The target was the phosphohistidine phosphatase SixA from Boudabousia liubingyangii.

Target sequence: MCDMRNTIVLVRHSTAERFSANGDLGRALTPEGQEQAIELGKLLVKELGPSVDCLVASHAVRAQETADAIGQNLKIENLWMDRAIYDSDVDSLREIVHSCERKTLVIVGHEPTISVFAAALICDDCPGRELVYGGVPTASAIVLKTDLPFDQVCCGSCDLEAFLHAEIG

Starting binder sequence: MRKVIYPEGASEEEIEFTEKYLKNQDYFLKKYGDDDLYYFLFEEIEDGNLRLKSGNKILRQFIDLMADEFKELLN

Predicted complex (target, then binder):
Amino acid sequence: MCDMRNTIVLVRHSTAERFSANGDLGRALTPEGQEQAIELGKLLVKELGPSVDCLVASHAVRAQETADAIGQNLKIENLWMDRAIYDSDVDSLREIVHSCERKTLVIVGHEPTISVFAAALICDDCPGRELVYGGVPTASAIVLKTDLPFDQVCCGSCDLEAFLHAEIG
Amino acid sequence: MRKVIYPEGASEEEIEFTEKYLKNQDYFLKKYGDDDLYYFLFEEIEDGNLRLKSGNKILRQFIDLMADEFKELLN
Repeated sequence: MCDMRNTIVLVRHSTAERFSANGDLGRALTPEGQEQAIELGKLLVKELGPSVDCLVASHAVRAQETADAIGQNLKIENLWMDRAIYDSDVDSLREIVHSCERKTLVIVGHEPTISVFAAALICDDCPGRELVYGGVPTASAIVLKTDLPFDQVCCGSCDLEAFLHAEIG
Repeated sequence: MRKVIYPEGASEEEIEFTEKYLKNQDYFLKKYGDDDLYYFLFEEIEDGNLRLKSGNKILRQFIDLMADEFKELLN
């Protein structure tokens, strides 16, 4: 029987090119970043099982490409983009969580918002909480569990289940 | 070094963080693998200069998360 607790996975997009003719939003993953994101998907399968209900990604090219690469190994039942992940703050991420009516939600976004939101959600005395301090590397996934309904998730209400990171080389 | 234009009322802490970040930008890029923080903090303006974005609600929390890292850069 799979773990039936509500699961939130906060992902920082994989490694991207430093420049794009279309500005920051257009920066695509490097070839190494593509390989990292594929590997992160494999790590997520080991941690979560073969599928997740929902993945929402920032509309930035690098976030969408990260989501697509993760999806090569992890089955994503519902995938969409939300500009609020790029354009806004942790309140927007909270609203995405509060709107989820399924059991597993992956959010693919950016620093510093990913690490700040993770730090806010993780209970104060959870082992490993310090892993999100100082920000997280590209292609990191912060796996959170909670017994609360998603619409009641608040500061300190999640357990840190795992911290996953796909390294380059 | 590029010039940074600060919003009215920028705190001394925001200014100090900005200056240290720019001085150590290669360190942050190497450690975190991307320029997300650069594009989060700055708008590029004419002549290649930078404007520190105002109204960033999470900058203070992020600075606090980075505090130990920051101290090591000073030593």

All structures and effects below come from comparing predicted interfaces, so they were computed rather than measured.

## Step 1

The first replacements in the binder were Tyr32→Phe + Asp34→Phe + Leu65→Phe. Tyr32 had hydrogen-bonded to target Arg12, Gly134 and Thr138, Asp34 had lain against target His13 and paired with Arg27, and Leu65 had contacted target Val116, Ala119, Tyr133 and Gly134. For the complex, this was a predicted affinity-reducing change, and the starting design remained the parent sequence. The variant could not be placed reliably, leaving the lost charge, lost hydroxyl and added bulk all possible causes.

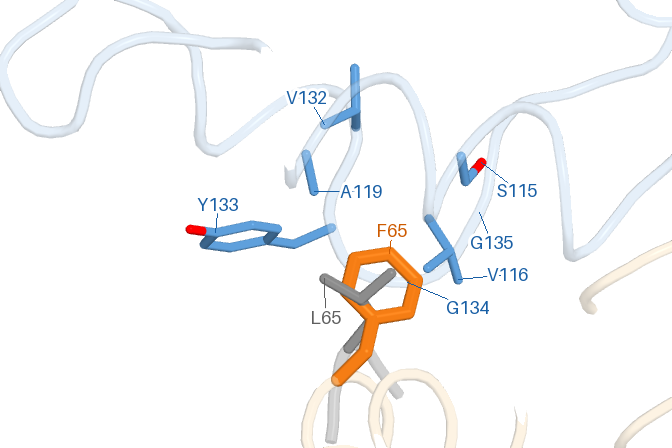
Leu65→Phe near target Val116, Ala119 and Tyr133, with the old side chain gray, the new one orange and target residues blue. Only one of the repeated predictions is pictured each time, with dashes for its possible hydrogen bonds; the text goes by what most predictions agree on, which may be fewer bonds.

## Step 2

Asp35→Asn + Asp36→Asn neutralized adjacent binder residues. Asp35 had formed a salt bridge with target Arg18, while Asp36 had bridged to target Arg12, Arg27 and Arg62 and hydrogen-bonded to His13 and the Glu111 backbone. With these amides, predicted binding weakened, and the parent stood. No dependable pose emerged. Asparagine preserves aspartate's approximate shape, so the arginines probably needed the negative charge.

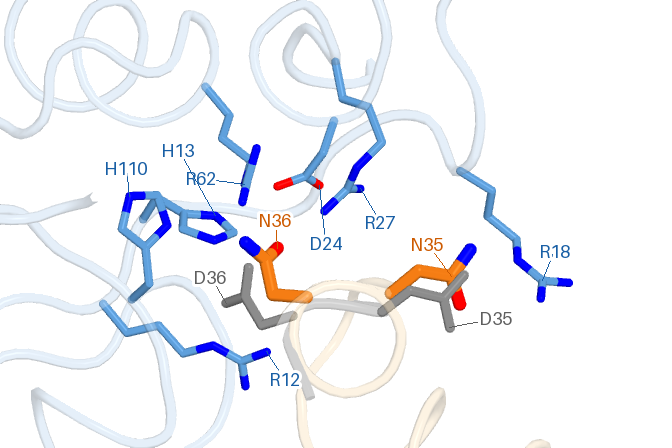
Asp35→Asn + Asp36→Asn, overlaid on the parent's pose, with target Arg12, Arg18, Arg27 and Arg62.

## Step 3

Tyr39→Lys + Phe40→Tyr altered the binder's second helix, where Tyr39 had rested on target Asp24 and Arg27, and Phe40 on target Pro112. Computed binding strength seemed lower than for the parent sequence, which was kept. The variant's placement was uncertain. Lysine may have been repelled by Arg27, or the new hydroxyl may have suited a nonpolar contact poorly.

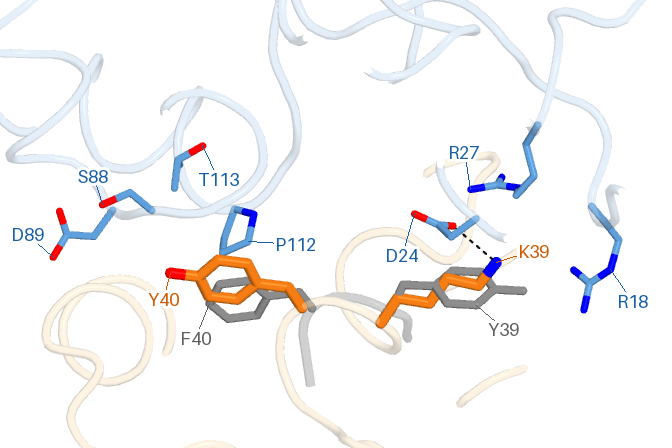
Tyr39→Lys + Phe40→Tyr with target Asp24, Arg27 and Pro112.

## Step 4

Leu65→Phe + Met66→Leu changed the end of the binder's third helix and the following loop. Leu65 had covered target Val116, Ala119 and Tyr133, and Met66 had touched target Gly134. The pair was predicted to be affinity-neutral and was not adopted. Both side chains kept those partners, although the backbone hydrogen bond from position 65 to Gly134 disappeared. This patch apparently accepted different hydrophobic shapes, suggesting that Phe65 alone did not explain step 1.

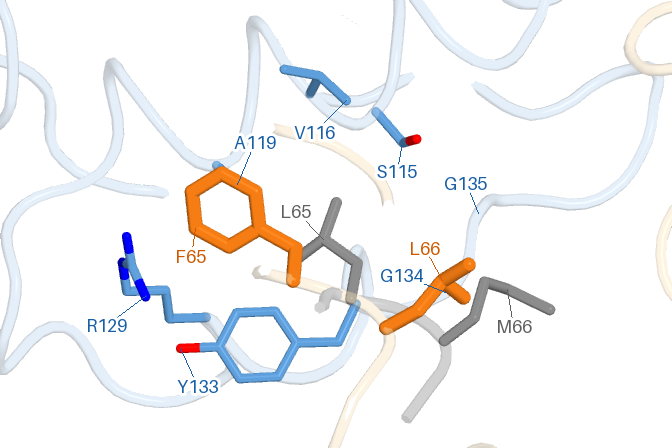
Leu65→Phe + Met66→Leu with target Val116, Ala119, Tyr133 and Gly134.

## Step 5

Asp26→Glu + Leu29→Phe lay in the binder's first helix. Asp26 had made no persistent contact, whereas Leu29 had leaned on target Arg18. With this pair, predicted binding improved, and the variant became the parent sequence. Glu26 formed a salt bridge with Arg18 and Phe29 lay against the same arginine, while binder Tyr39 lost contact with target Arg27. Glutamate's extra methylene probably supplied the reach, and an aromatic face can favor a guanidinium group, but the contributions were not separated.

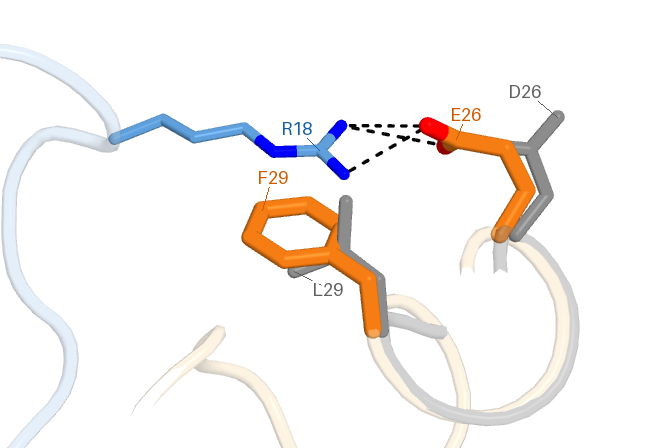
Asp26→Glu + Leu29→Phe beside target Arg18.

## Step 6

Next came Asp34→Leu + Asp36→Tyr + Phe62→Tyr. Both binder aspartates had engaged target His13 and nearby arginines, and Phe62 had sat on target Pro112 and Val116. Modelled binding strength seemed far lower than for the parent sequence, so the variant was dropped. It had no reliable pose. Exchanging two carboxylates for bulky neutral groups plausibly left the arginines uncompensated, though Tyr62 may also have contributed.

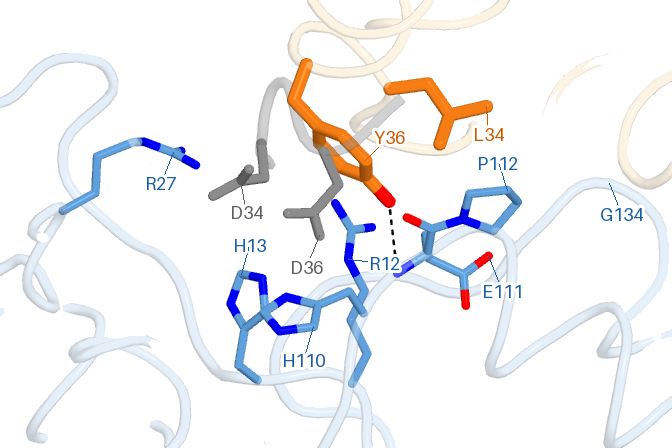
Asp34→Leu + Asp36→Tyr with target Arg12, His13 and Arg27.

## Step 7

Glu26→Asp + Leu65→His shortened the binder acid paired with target Arg18 and replaced the leucine on target Val116, Ala119 and Tyr133. This was computed to be an affinity-reducing change, and the parent was retained. Asp26 lost the salt bridge, and His65 touched Val116, Tyr133 and Gly134 but not Ala119. Binder Ile58 also left target Pro112, and binder Met66 left Gly134. Shorter reach and a polar ring on a hydrophobic patch were both plausible costs.

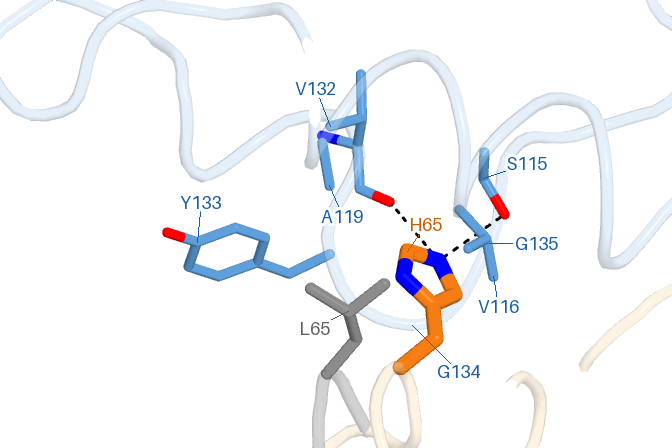
Leu65→His with target Val116, Ala119, Tyr133 and Gly134.

## Step 8

In Glu26→Asp + Asp35→Gly + Glu69→Tyr, the first two replacements affected binder acids paired with target Arg18. Glu69, in the fourth helix, had no stable partner. With all three, predicted binding weakened sharply, and none was kept. The complex could not be modelled with confidence. Arg18 may have lost both charge partners at once, and glycine may have loosened the binder's loop.

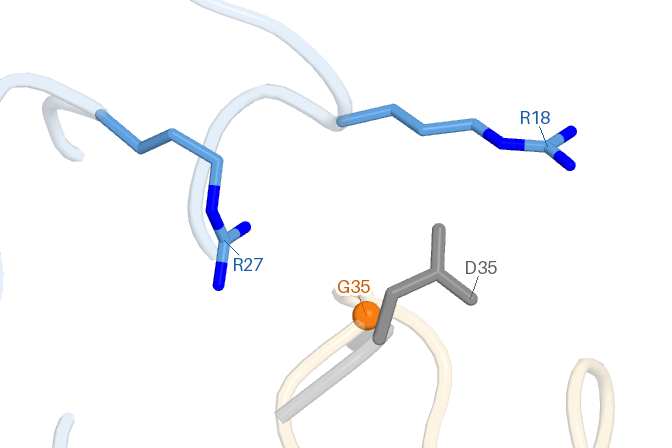
Asp35→Gly with target Arg18 and Arg27.

## Step 9

Glu26→Asp + Phe29→Leu + Leu52→Met restored the binder's original residues at two positions facing target Arg18 and changed a strand residue without steady target contact. Predicted binding strength seemed lower than for the parent sequence, which stayed in place. Leu29 still touched Arg18, but neither Asp26 nor Met52 held a target partner. Some starting contacts returned, while binder Leu37 left target Pro112. Undoing step 5 was the likeliest cause.

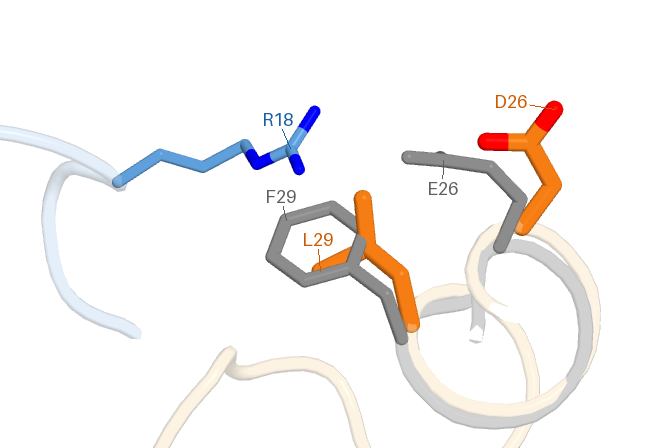
Glu26→Asp + Phe29→Leu beside target Arg18.

## Step 10

Phe29→Tyr + Asp36→Asn added a hydroxyl to the binder ring on target Arg18 and neutralized the aspartate among target Arg12, Arg27 and Arg62. The variant was predicted to be strongly affinity-reducing and was set aside. No trustworthy pose was found. Its overlap with step 2 pointed toward the charge of Asp36, without clearing Tyr29.

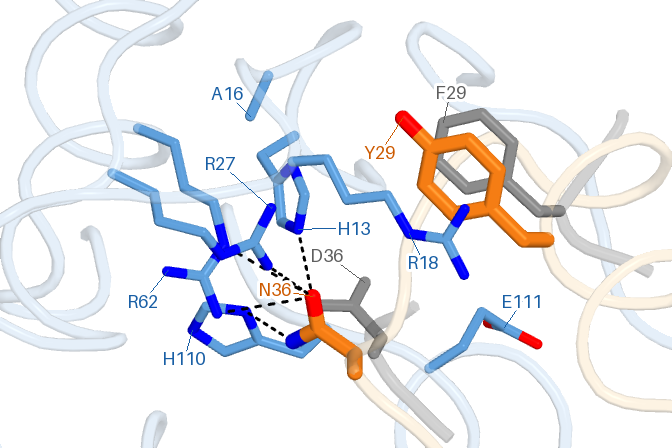
Phe29→Tyr + Asp36→Asn with target His13, Arg18, Arg27 and Arg62.

## Step 11

Glu26→Ile + Asp36→Glu + Leu65→Phe removed a binder acid from target Arg18, lengthened the one in the arginine cluster, and enlarged the residue on target Val116, Ala119 and Tyr133. With these replacements, computed binding weakened greatly, and the parent was unchanged. The pose was again unresolved. Since Phe65 had been tolerated in step 4, the likelier causes were the missing Glu26 charge or a carboxylate at position 36 that reached too far.

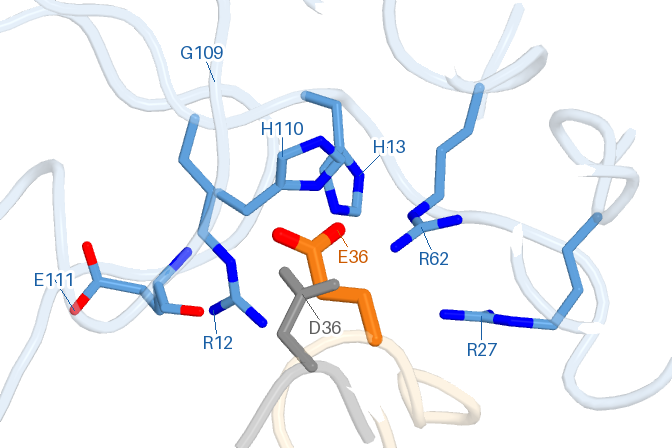
Asp36→Glu, overlaid on the parent's pose, with target Arg12, His13, Arg27 and Arg62.

## Step 12

The binder next received Tyr27→Lys + Tyr32→Phe + Ile58→Val. Tyr27 had no lasting target contact, Tyr32 had engaged target Arg12, Gly134 and Gly135, and Ile58 had touched target Asp89, Val90, Pro112, Thr113 and Val116. Predicted binding strength seemed higher than for the parent sequence, and all three were carried forward.

Lys27 remained without a partner. Phe32 kept its backbone hydrogen bond to Arg12 and its contact with Gly135 but lost Gly134, and Val58 retained Val90, Pro112 and Val116. Binder Leu65 and Met66 gained target Ser115 and Gly135, respectively, while binder Asp36 lost its bridge to target Arg27. Smaller side chains may have let the surfaces settle differently, although the contacts did not clearly explain the gain. The tolerance of Phe32 shifted suspicion in step 1 toward Asp34→Phe.

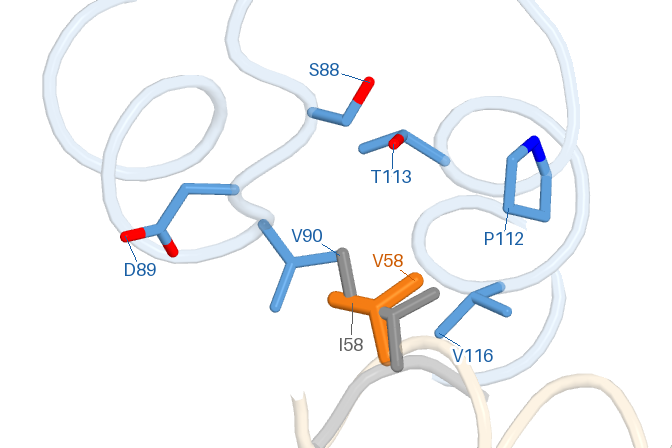
Ile58→Val with target Val90, Pro112, Thr113 and Val116.

## Step 13

Phe29→Asn + Gln61→Glu replaced the binder ring on target Arg18 and the third-helix amide on target Val116. The change was modelled as strongly affinity-reducing and was discarded. Asn29 made no steady contact, while Glu61 stayed on Val116. Binder Asp36 regained target Arg27, evidently without compensating. Uncovering Arg18 and placing a charge beside a nonpolar valine could each have been costly.

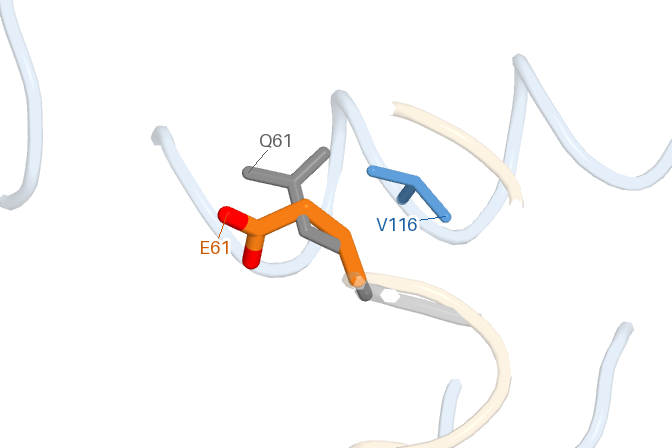
Gln61→Glu beside target Val116.

## Step 14

Glu26→Asp + Phe29→Leu reverted only the binder's two first-helix partners of target Arg18. With this pair, predicted binding weakened substantially, so Glu26 and Phe29 were kept. Asp26 merely grazed Arg18, Leu29 still rested on it, and the contacts gained by binder Leu65 and Met66 in step 12 vanished. This confirmed the pair's predicted value in a second background, probably through a better grip on Arg18, without apportioning it between them.

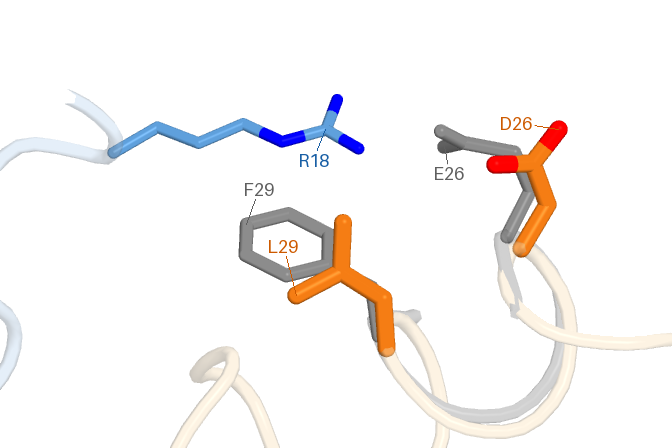
Glu26→Asp + Phe29→Leu with target Arg18.

## Step 15

Asp35→Gln + Phe40→Gly removed the binder loop charge paired with target Arg18 and the ring lying on target Ser88 and Pro112. Computed binding strength seemed much lower than for the parent sequence, which was retained. No credible placement resulted. Besides the missing charge, glycine probably left a gap at Pro112 and may have destabilized the second helix.

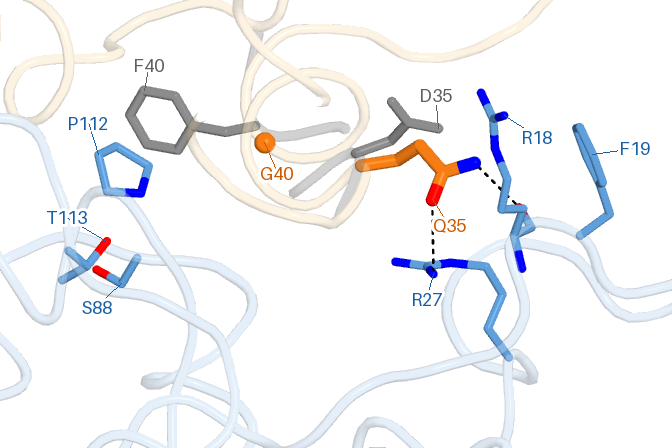
Asp35→Gln + Phe40→Gly with target Arg18, Ser88 and Pro112.

## Step 16

Ala10→Val + Ser11→Thr introduced β-branched side chains into a binder loop with no steady target contact. This was a predicted affinity-enhancing change, and it was adopted. Neither new residue engaged the target. Elsewhere, binder Phe32 gained packing with target Arg12 and Glu111, and binder Phe62 with target Gly134, while binder Leu65 left target Ser115 and binder Met66 left target Gly134 and Gly135. Any effect was presumably indirect, and the contacts did not establish its cause.

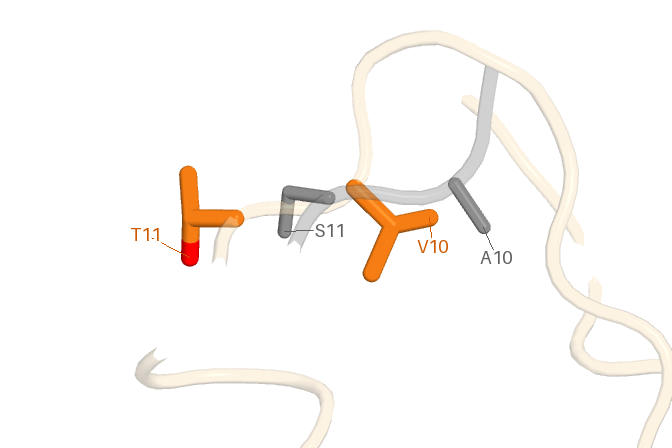
Ala10→Val + Ser11→Thr, with no target residue near enough to be drawn.

## The resulting design

The best design combined the replacements from steps 5, 12 and 16. Its interface was modelled with confidence, and its predicted binding was far stronger than that of the starting binder.

Final sequence: MRKVIYPEGVTEEEIEFTEKYLKNQEKFFKKFGDDDLYYFLFEEIEDGNLRLKSGNKVLRQFIDLMADEFKELLN

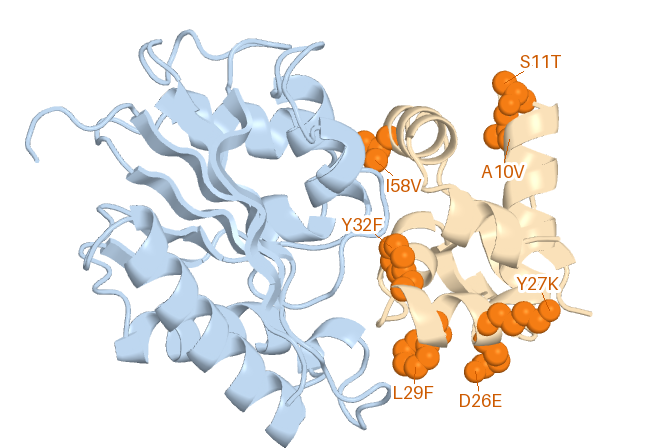
The whole final complex, with the target pale blue, the binder pale orange and side chains differing from the start as orange spheres.

## What the predictions favored

The predictions favored acidic binder residues facing the target's arginines. Asp36 paired with target Arg12 and Arg62 beside His13, Asp34 paired with target Arg27, and Asp35 with target Arg18. Every variant that altered one of these aspartates fared worse, even with glutamate at position 36, although each carried other replacements. Target Arg18 was best served by also having the longer acid Glu26 and the aromatic Phe29.

The other part of the interface favored nonpolar packing. Binder Leu37, Phe40, Val58 and Phe62 gathered around target Pro112, Leu65 lay on target Ala119 and Tyr133, and Phe32 met target Arg12 and Gly135 without needing a hydroxyl. Binder Lys57 added a salt bridge to target Asp91. Modest hydrophobic exchanges were tolerated at binder positions 58, 65 and 66.

The combinations to avoid, on these predictions, were those that neutralized or resized the aspartates at 34 to 36, shortened Glu26, removed the rings at 29, 39 or 40, or brought polar or charged groups onto the patch around target Pro112 and Val116.